The target is a protein encoded by a transcript from the Wollemi pine, Wollemia nobilis, and our binder is a 90-residue miniprotein.

Target sequence: MADEKQQQSQLNVGRNEQQSEMSEEQRKKLFNVNTAPLRTWPEVVGMSAEDAKNKIQSENPDLTVVIIPEHSIVTLEYNRNRVRLFVDSNCRVTKTPMIG

Starting binder: SNYLELLAVDENGIVISVTVDAKLLTKEVIKEMIKIIKEEKEKNKMKKGQVNIIFKYNGKPFMAFTMEQVEKMSDEEFIKVVEEAVKKAQ

The predicted pose of the binder on its target:
């Protein structure tokens, strides 16, 4: 649990770019950095869960689509390989799906 | 191998992911991971909503902060919190 409150001055290390002690070559050897758009599917709202799932997986077959009743409580974890489909009692998508 | 991942997520924009082998974790590595996220945030002009940073160990989230919280913490306190949490997550 990170909290708080704390001293802003120590975080300035990330701002001291002119005095970085780590070279670009070292950084590339130690870290894997990936930056990507957060994909959402507003176009499937109102579709049946089956049709929405098929469309999402046709675009990216590696995604796990999880169908969830709209009022269910879900965890806040982020999963880059998952799309949650929130559906009503007729199994129609009620919220814009997103990777997460 | 075991790995630590930091994810910066802009709810309607982009996701930045930085991973490192857990055996290589030091104070300096943790500082650099945050620096990388801040640089990528600026490079990509992440502009909507609050940016949240999620910490994962071997794919399992164990801790999360807003970017505002990270910027308000001292490096010493932040690194201590991360190190303790990673130890528990292992």

The site centers on the target's N32–N34 strand, which pairs with the binder's second strand. Target F31 and R27 meet the binder's first helix, while a target loop presents Y78 and R80. Every structure and binding effect here is computed, not measured at the bench.

Each variant is compared with the parent sequence, the best design so far. Changes always refer to binder residues.

## Variant 1

With N44F and K72E, the modelled interface deteriorates. Binder N44, in the first helix, only grazes target T35, and K72 has no steady contact. The variant has no reliable pose, so the cause is unclear.

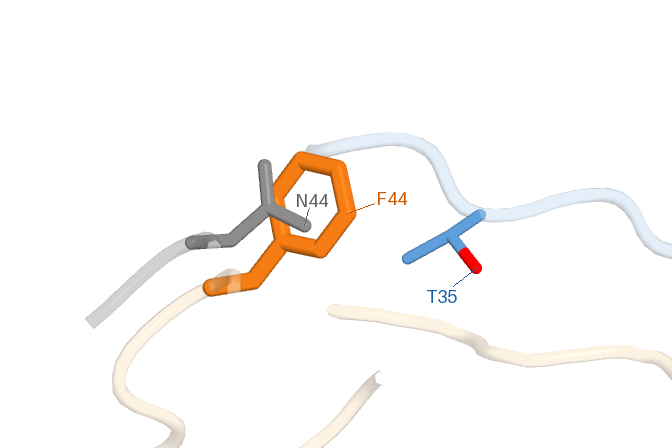
N44F beside target T35, with the old side chain gray, the new one orange and target residues blue. Throughout, dashed lines are the polar contacts of just the one model drawn; some don't hold up in repeat predictions, and the text doesn't count them.

## Variant 2

L7A, E32M and D75E are predicted to diminish binding, leaving no dependable pose. Alanine shortens a strand residue that rests on target Y78, and methionine cannot keep E32's salt bridge to target R27. Either loss could matter.

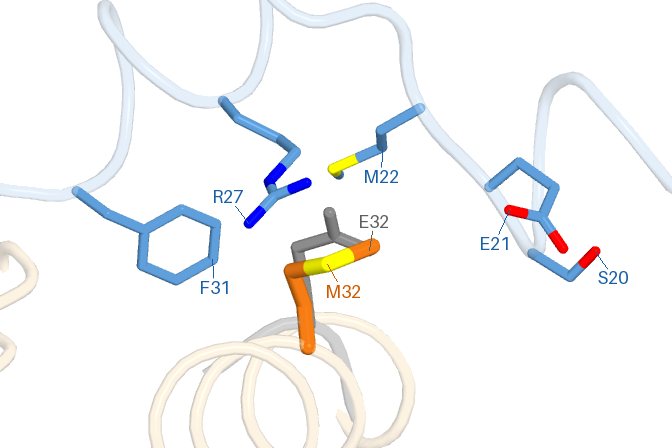
E32M with target M22, R27 and F31.

## Variant 3

The combination of S17Y, E71L and E77I underperforms in silico. Only S17 has a steady contact, a backbone hydrogen bond to target N34. Tyrosine might crowd the paired strands, but its placement is uncertain.

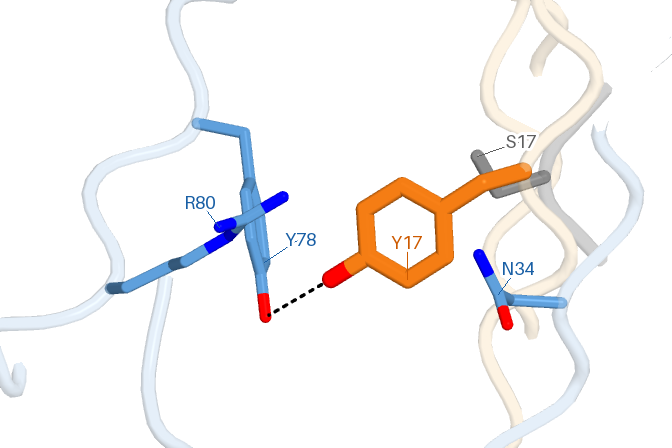
S17Y with target N34, Y78 and R80.

## Variant 4

E32L with V81E scores below the parent sequence, without a convincing pose. Binder E32 lies against target M22 and F31 while pairing with R27. Leucine offers packing but no charge. V81, in the third helix, has no steady contact.

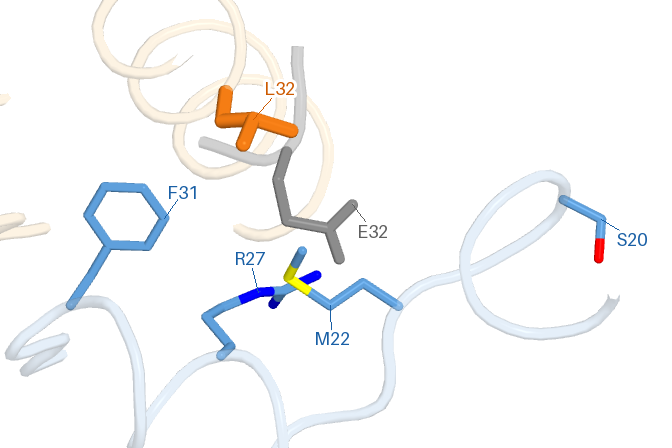
E32L with target M22, R27 and F31.

## Variant 5

Carrying E5Q, K38Y and V70P, the binder is predicted to bind more weakly, and its position is unresolved. Glutamine removes the charge that pairs the first strand with target R80. The other positions lack steady contacts, though proline could disturb the second helix.

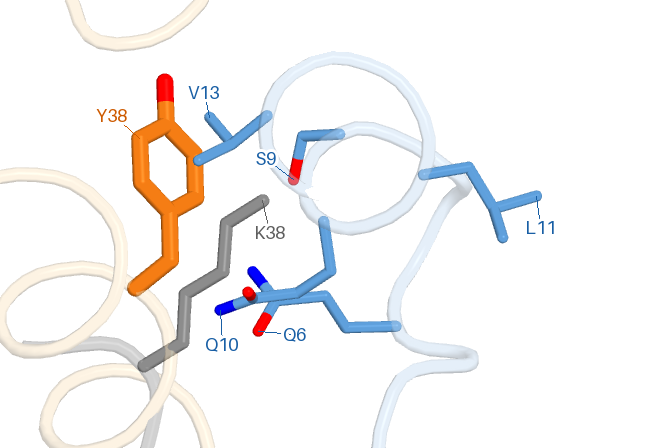
K38Y with target Q6, S9, Q10, L11 and V13.

## Variant 6

L7W and E76I make the modelled interface deteriorate. Of the original pair, only L7 touches the target, at Y78. Tryptophan may be too large there, though no trustworthy pose confirms it.

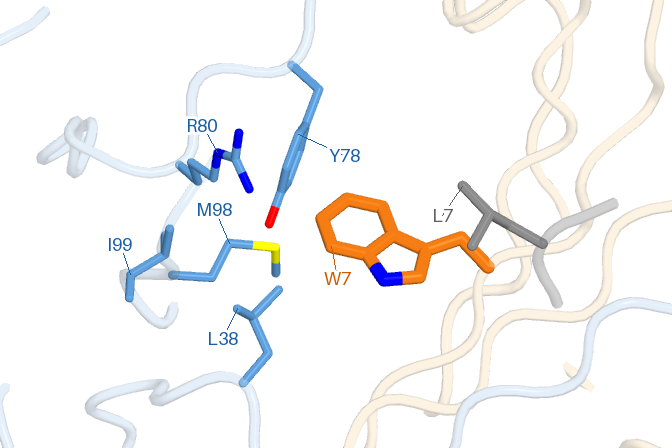
L7W with target L38, Y78 and R80.

## Variant 7

S17P plus F65Y underperforms in silico, again with an uncertain pose. Proline lacks a backbone amide hydrogen and fits strands poorly, so it may disrupt pairing with target N34. Binder F65 has no steady target contact.

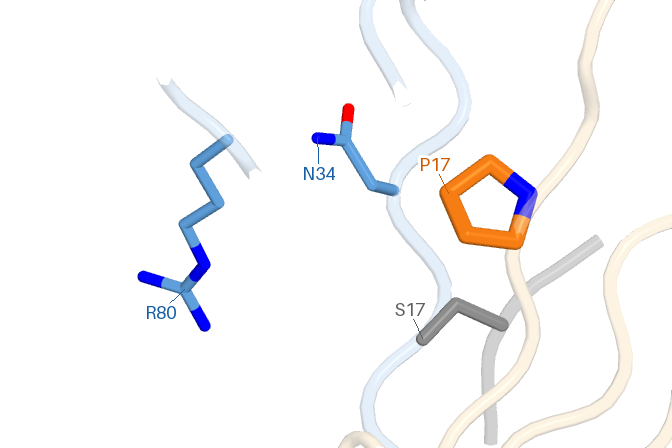
S17P with target N34 and R80.

## Variant 8

Together, N12F, L24V and V29W are predicted to diminish binding. Binder V29 sits against target F31, L24 brushes target L30, and N12 has no steady partner. Tryptophan might overfill the space beside F31, but the pose is unreliable.

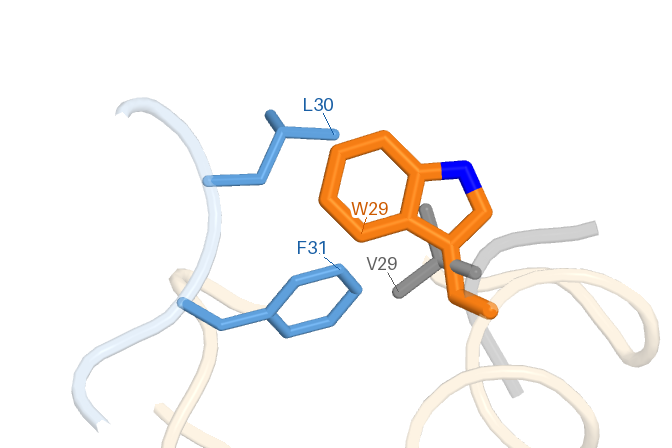
V29W, laid onto the earlier design's pose, with target L30 and F31.

## Variant 9

With K31I, Y57G and G59D, the modelled interface improves. None of these positions had a steady contact before. Now loop residue D59 hydrogen-bonds to target N81, and G57 grazes target R80. The pose shifts: binder Q50 reaches target L76, while binder V15 and K56 let go of target Y78. The new hydrogen bond plausibly helps, and all three changes enter the parent sequence.

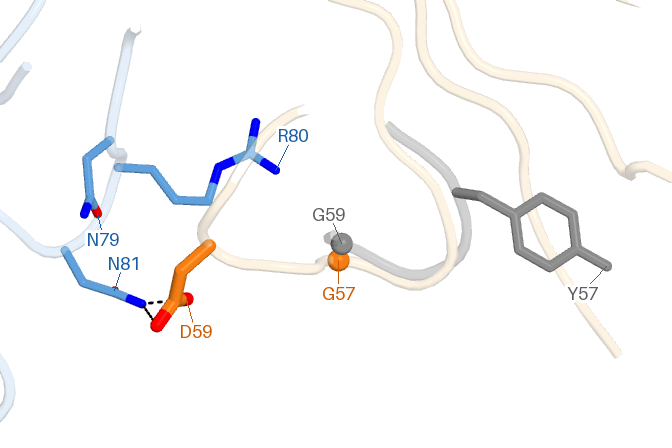
G59D and Y57G, with the old binder laid onto the new pose, beside target N79, R80 and N81.

## Variant 10

E5F, M33I and D59E score far below the parent sequence, with no credible pose. Each alters a contact: E5's salt bridge to target R80, M33's packing against target F31, and D59's hydrogen bond to target N81. We cannot separate their effects.

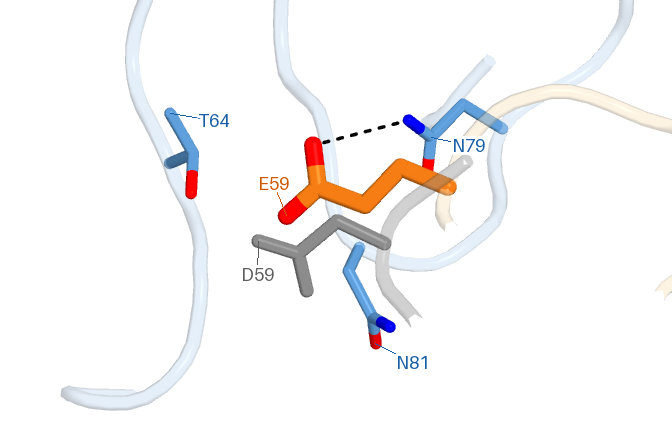
D59E with target T64, N79 and N81.

## Variant 11

L7I, F55Y and P61A are predicted to boost binding. Binder I7 still packs against target Y78, and Y55 makes no steady contact. Where P61 only brushed Y78, A61 forms a backbone hydrogen bond with it, perhaps because alanine frees the loop's backbone.

Binder D59 adds packing and a backbone bond with target R80, and binder K60 settles against target E77, although V15 loses its backbone bond to target A36. All three changes carry forward.

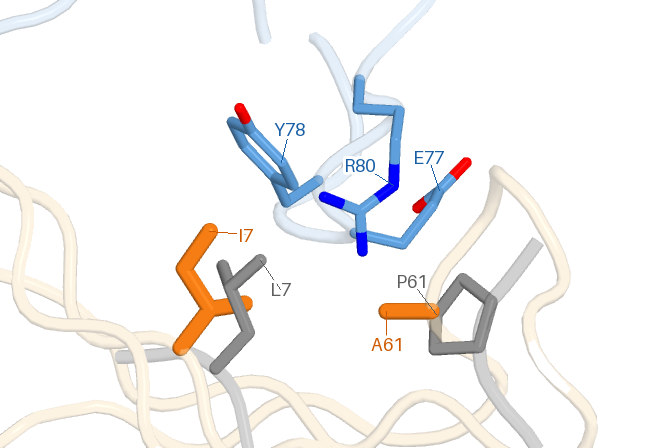
P61A and L7I with target E77, Y78 and R80.

## Variant 12

The variant with V20M and E39W is predicted to bind more weakly. Binder M20 keeps the contact with target F31, but W39 gives up the salt bridge to target R27 and finds no replacement. That loss may outweigh new contacts with target A36 and P37.

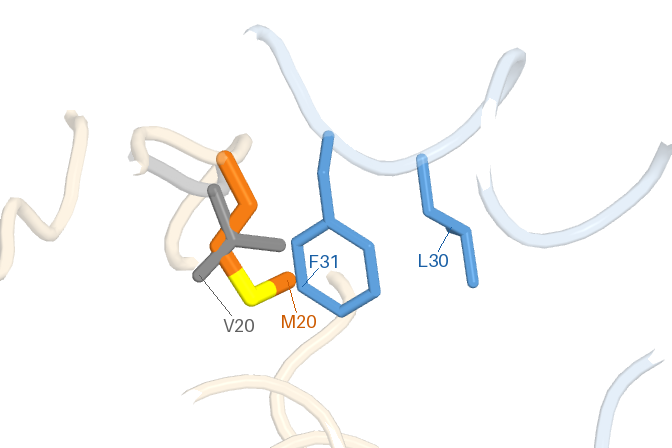
V20M with target L30 and F31.

## Variant 13

For E28I, E32Q and I36M, all in the first helix, the modelled interface deteriorates. Binder I28 drops the contact with target M22, Q32 loses both packing and charge pairing with target R27, and M36 no longer reaches target V33. The helix seems to lose grip at several points.

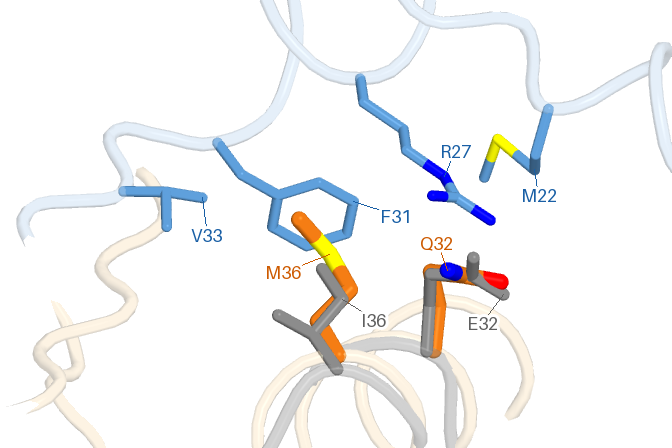
E32Q and I36M with target M22, R27, F31 and V33.

## Variant 14

V15S, E40Q and K60E outperform the parent sequence in silico. Binder S15 still touches target L38, and Q40 packs against target T35, which E40 only skimmed. Binder V9 and I54 gain contacts with target L38 and Y78, respectively.

Yet E60 trades a salt bridge with target E77 for a nearby like charge. The added packing may compensate, but the contacts leave this result partly unexplained. We keep all three changes.

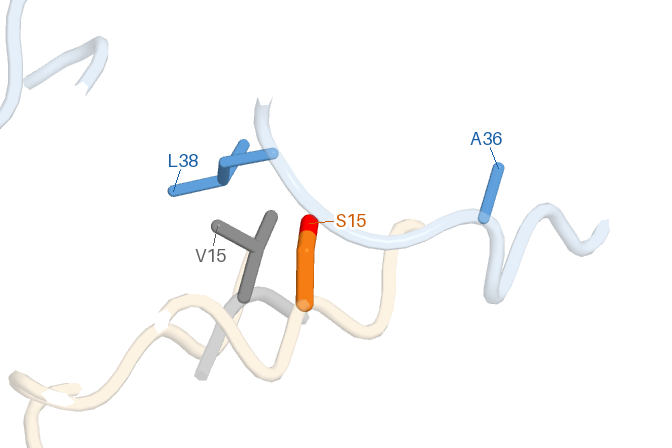
V15S with target A36 and L38.

## Variant 15

Pairing E5Q with E32L is predicted to diminish binding. The salt bridges to target R80 and R27 both vanish. Binder L32 retains only target F31, and binder I36 also loses R27. Each change has appeared in an earlier losing variant, suggesting that these charges matter, though neither is tested alone.

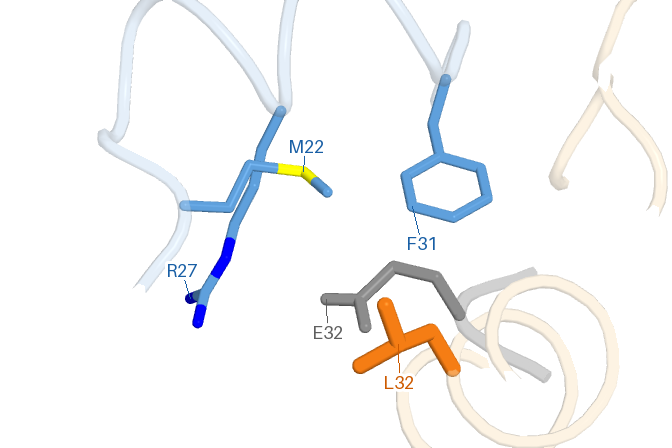
E32L with target M22, R27 and F31.

## Variant 16

N12D and N44L score above the parent sequence, and both are kept. Binder D12, like the asparagine, only brushes target M98. L44 packs against target T35, previously just grazed, perhaps because leucine suits threonine's methyl group. The earlier phenylalanine here came in a different background, so its poorer showing need not reflect size.

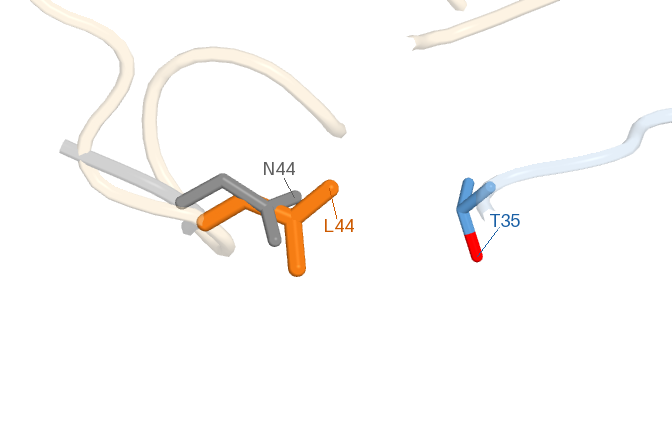
N44L with target T35.

## The resulting design

Variant 16 is the best overall. It scores far above the starting binder, with a confidently predicted interface.

Final sequence: SNYLELIAVDEDGISISVTVDAKLLTKEVIIEMIKIIKEQKEKLKMKKGQVNIIYKGNDEAFMAFTMEQVEKMSDEEFIKVVEEAVKKAQ

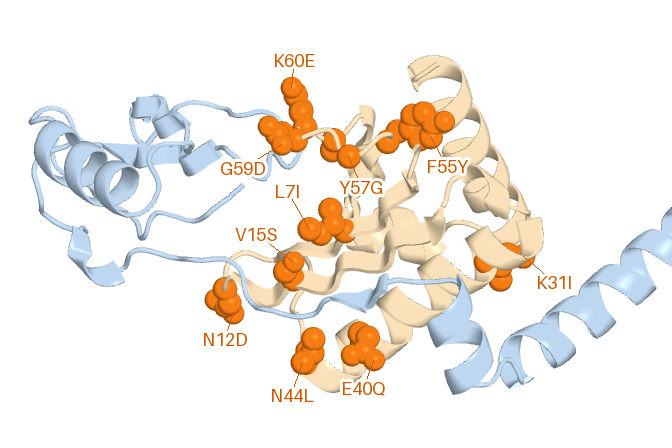
The final complex, with the target pale blue, the binder pale orange and side chains that differ from the start as orange spheres.

What does this target want? The predictions favor a binder that bonds backbone to backbone along two stretches. Binder G13, S17 and T19 pair with target L38, N34 and N32, while binder D59 and A61 pair with target R80 and Y78. Aspartate at 59 also reaches target N81.

They favor hydrophobic side chains around target F31, supplied by binder V18, V20, V29, M33 and I36, and around target Y78, supplied by I7, V9 and I54. Binder I16, Q40 and L44 cover target T35. Glutamates at binder 5, 32 and 39 answer target R80 and R27, and every variant replacing one fares worse.

The predictions argue against removing those charges, putting proline or tyrosine at binder 17, placing tryptophan at 7 or 29, or shrinking 7 to alanine. Because the changes always come in groups, these preferences remain inferences.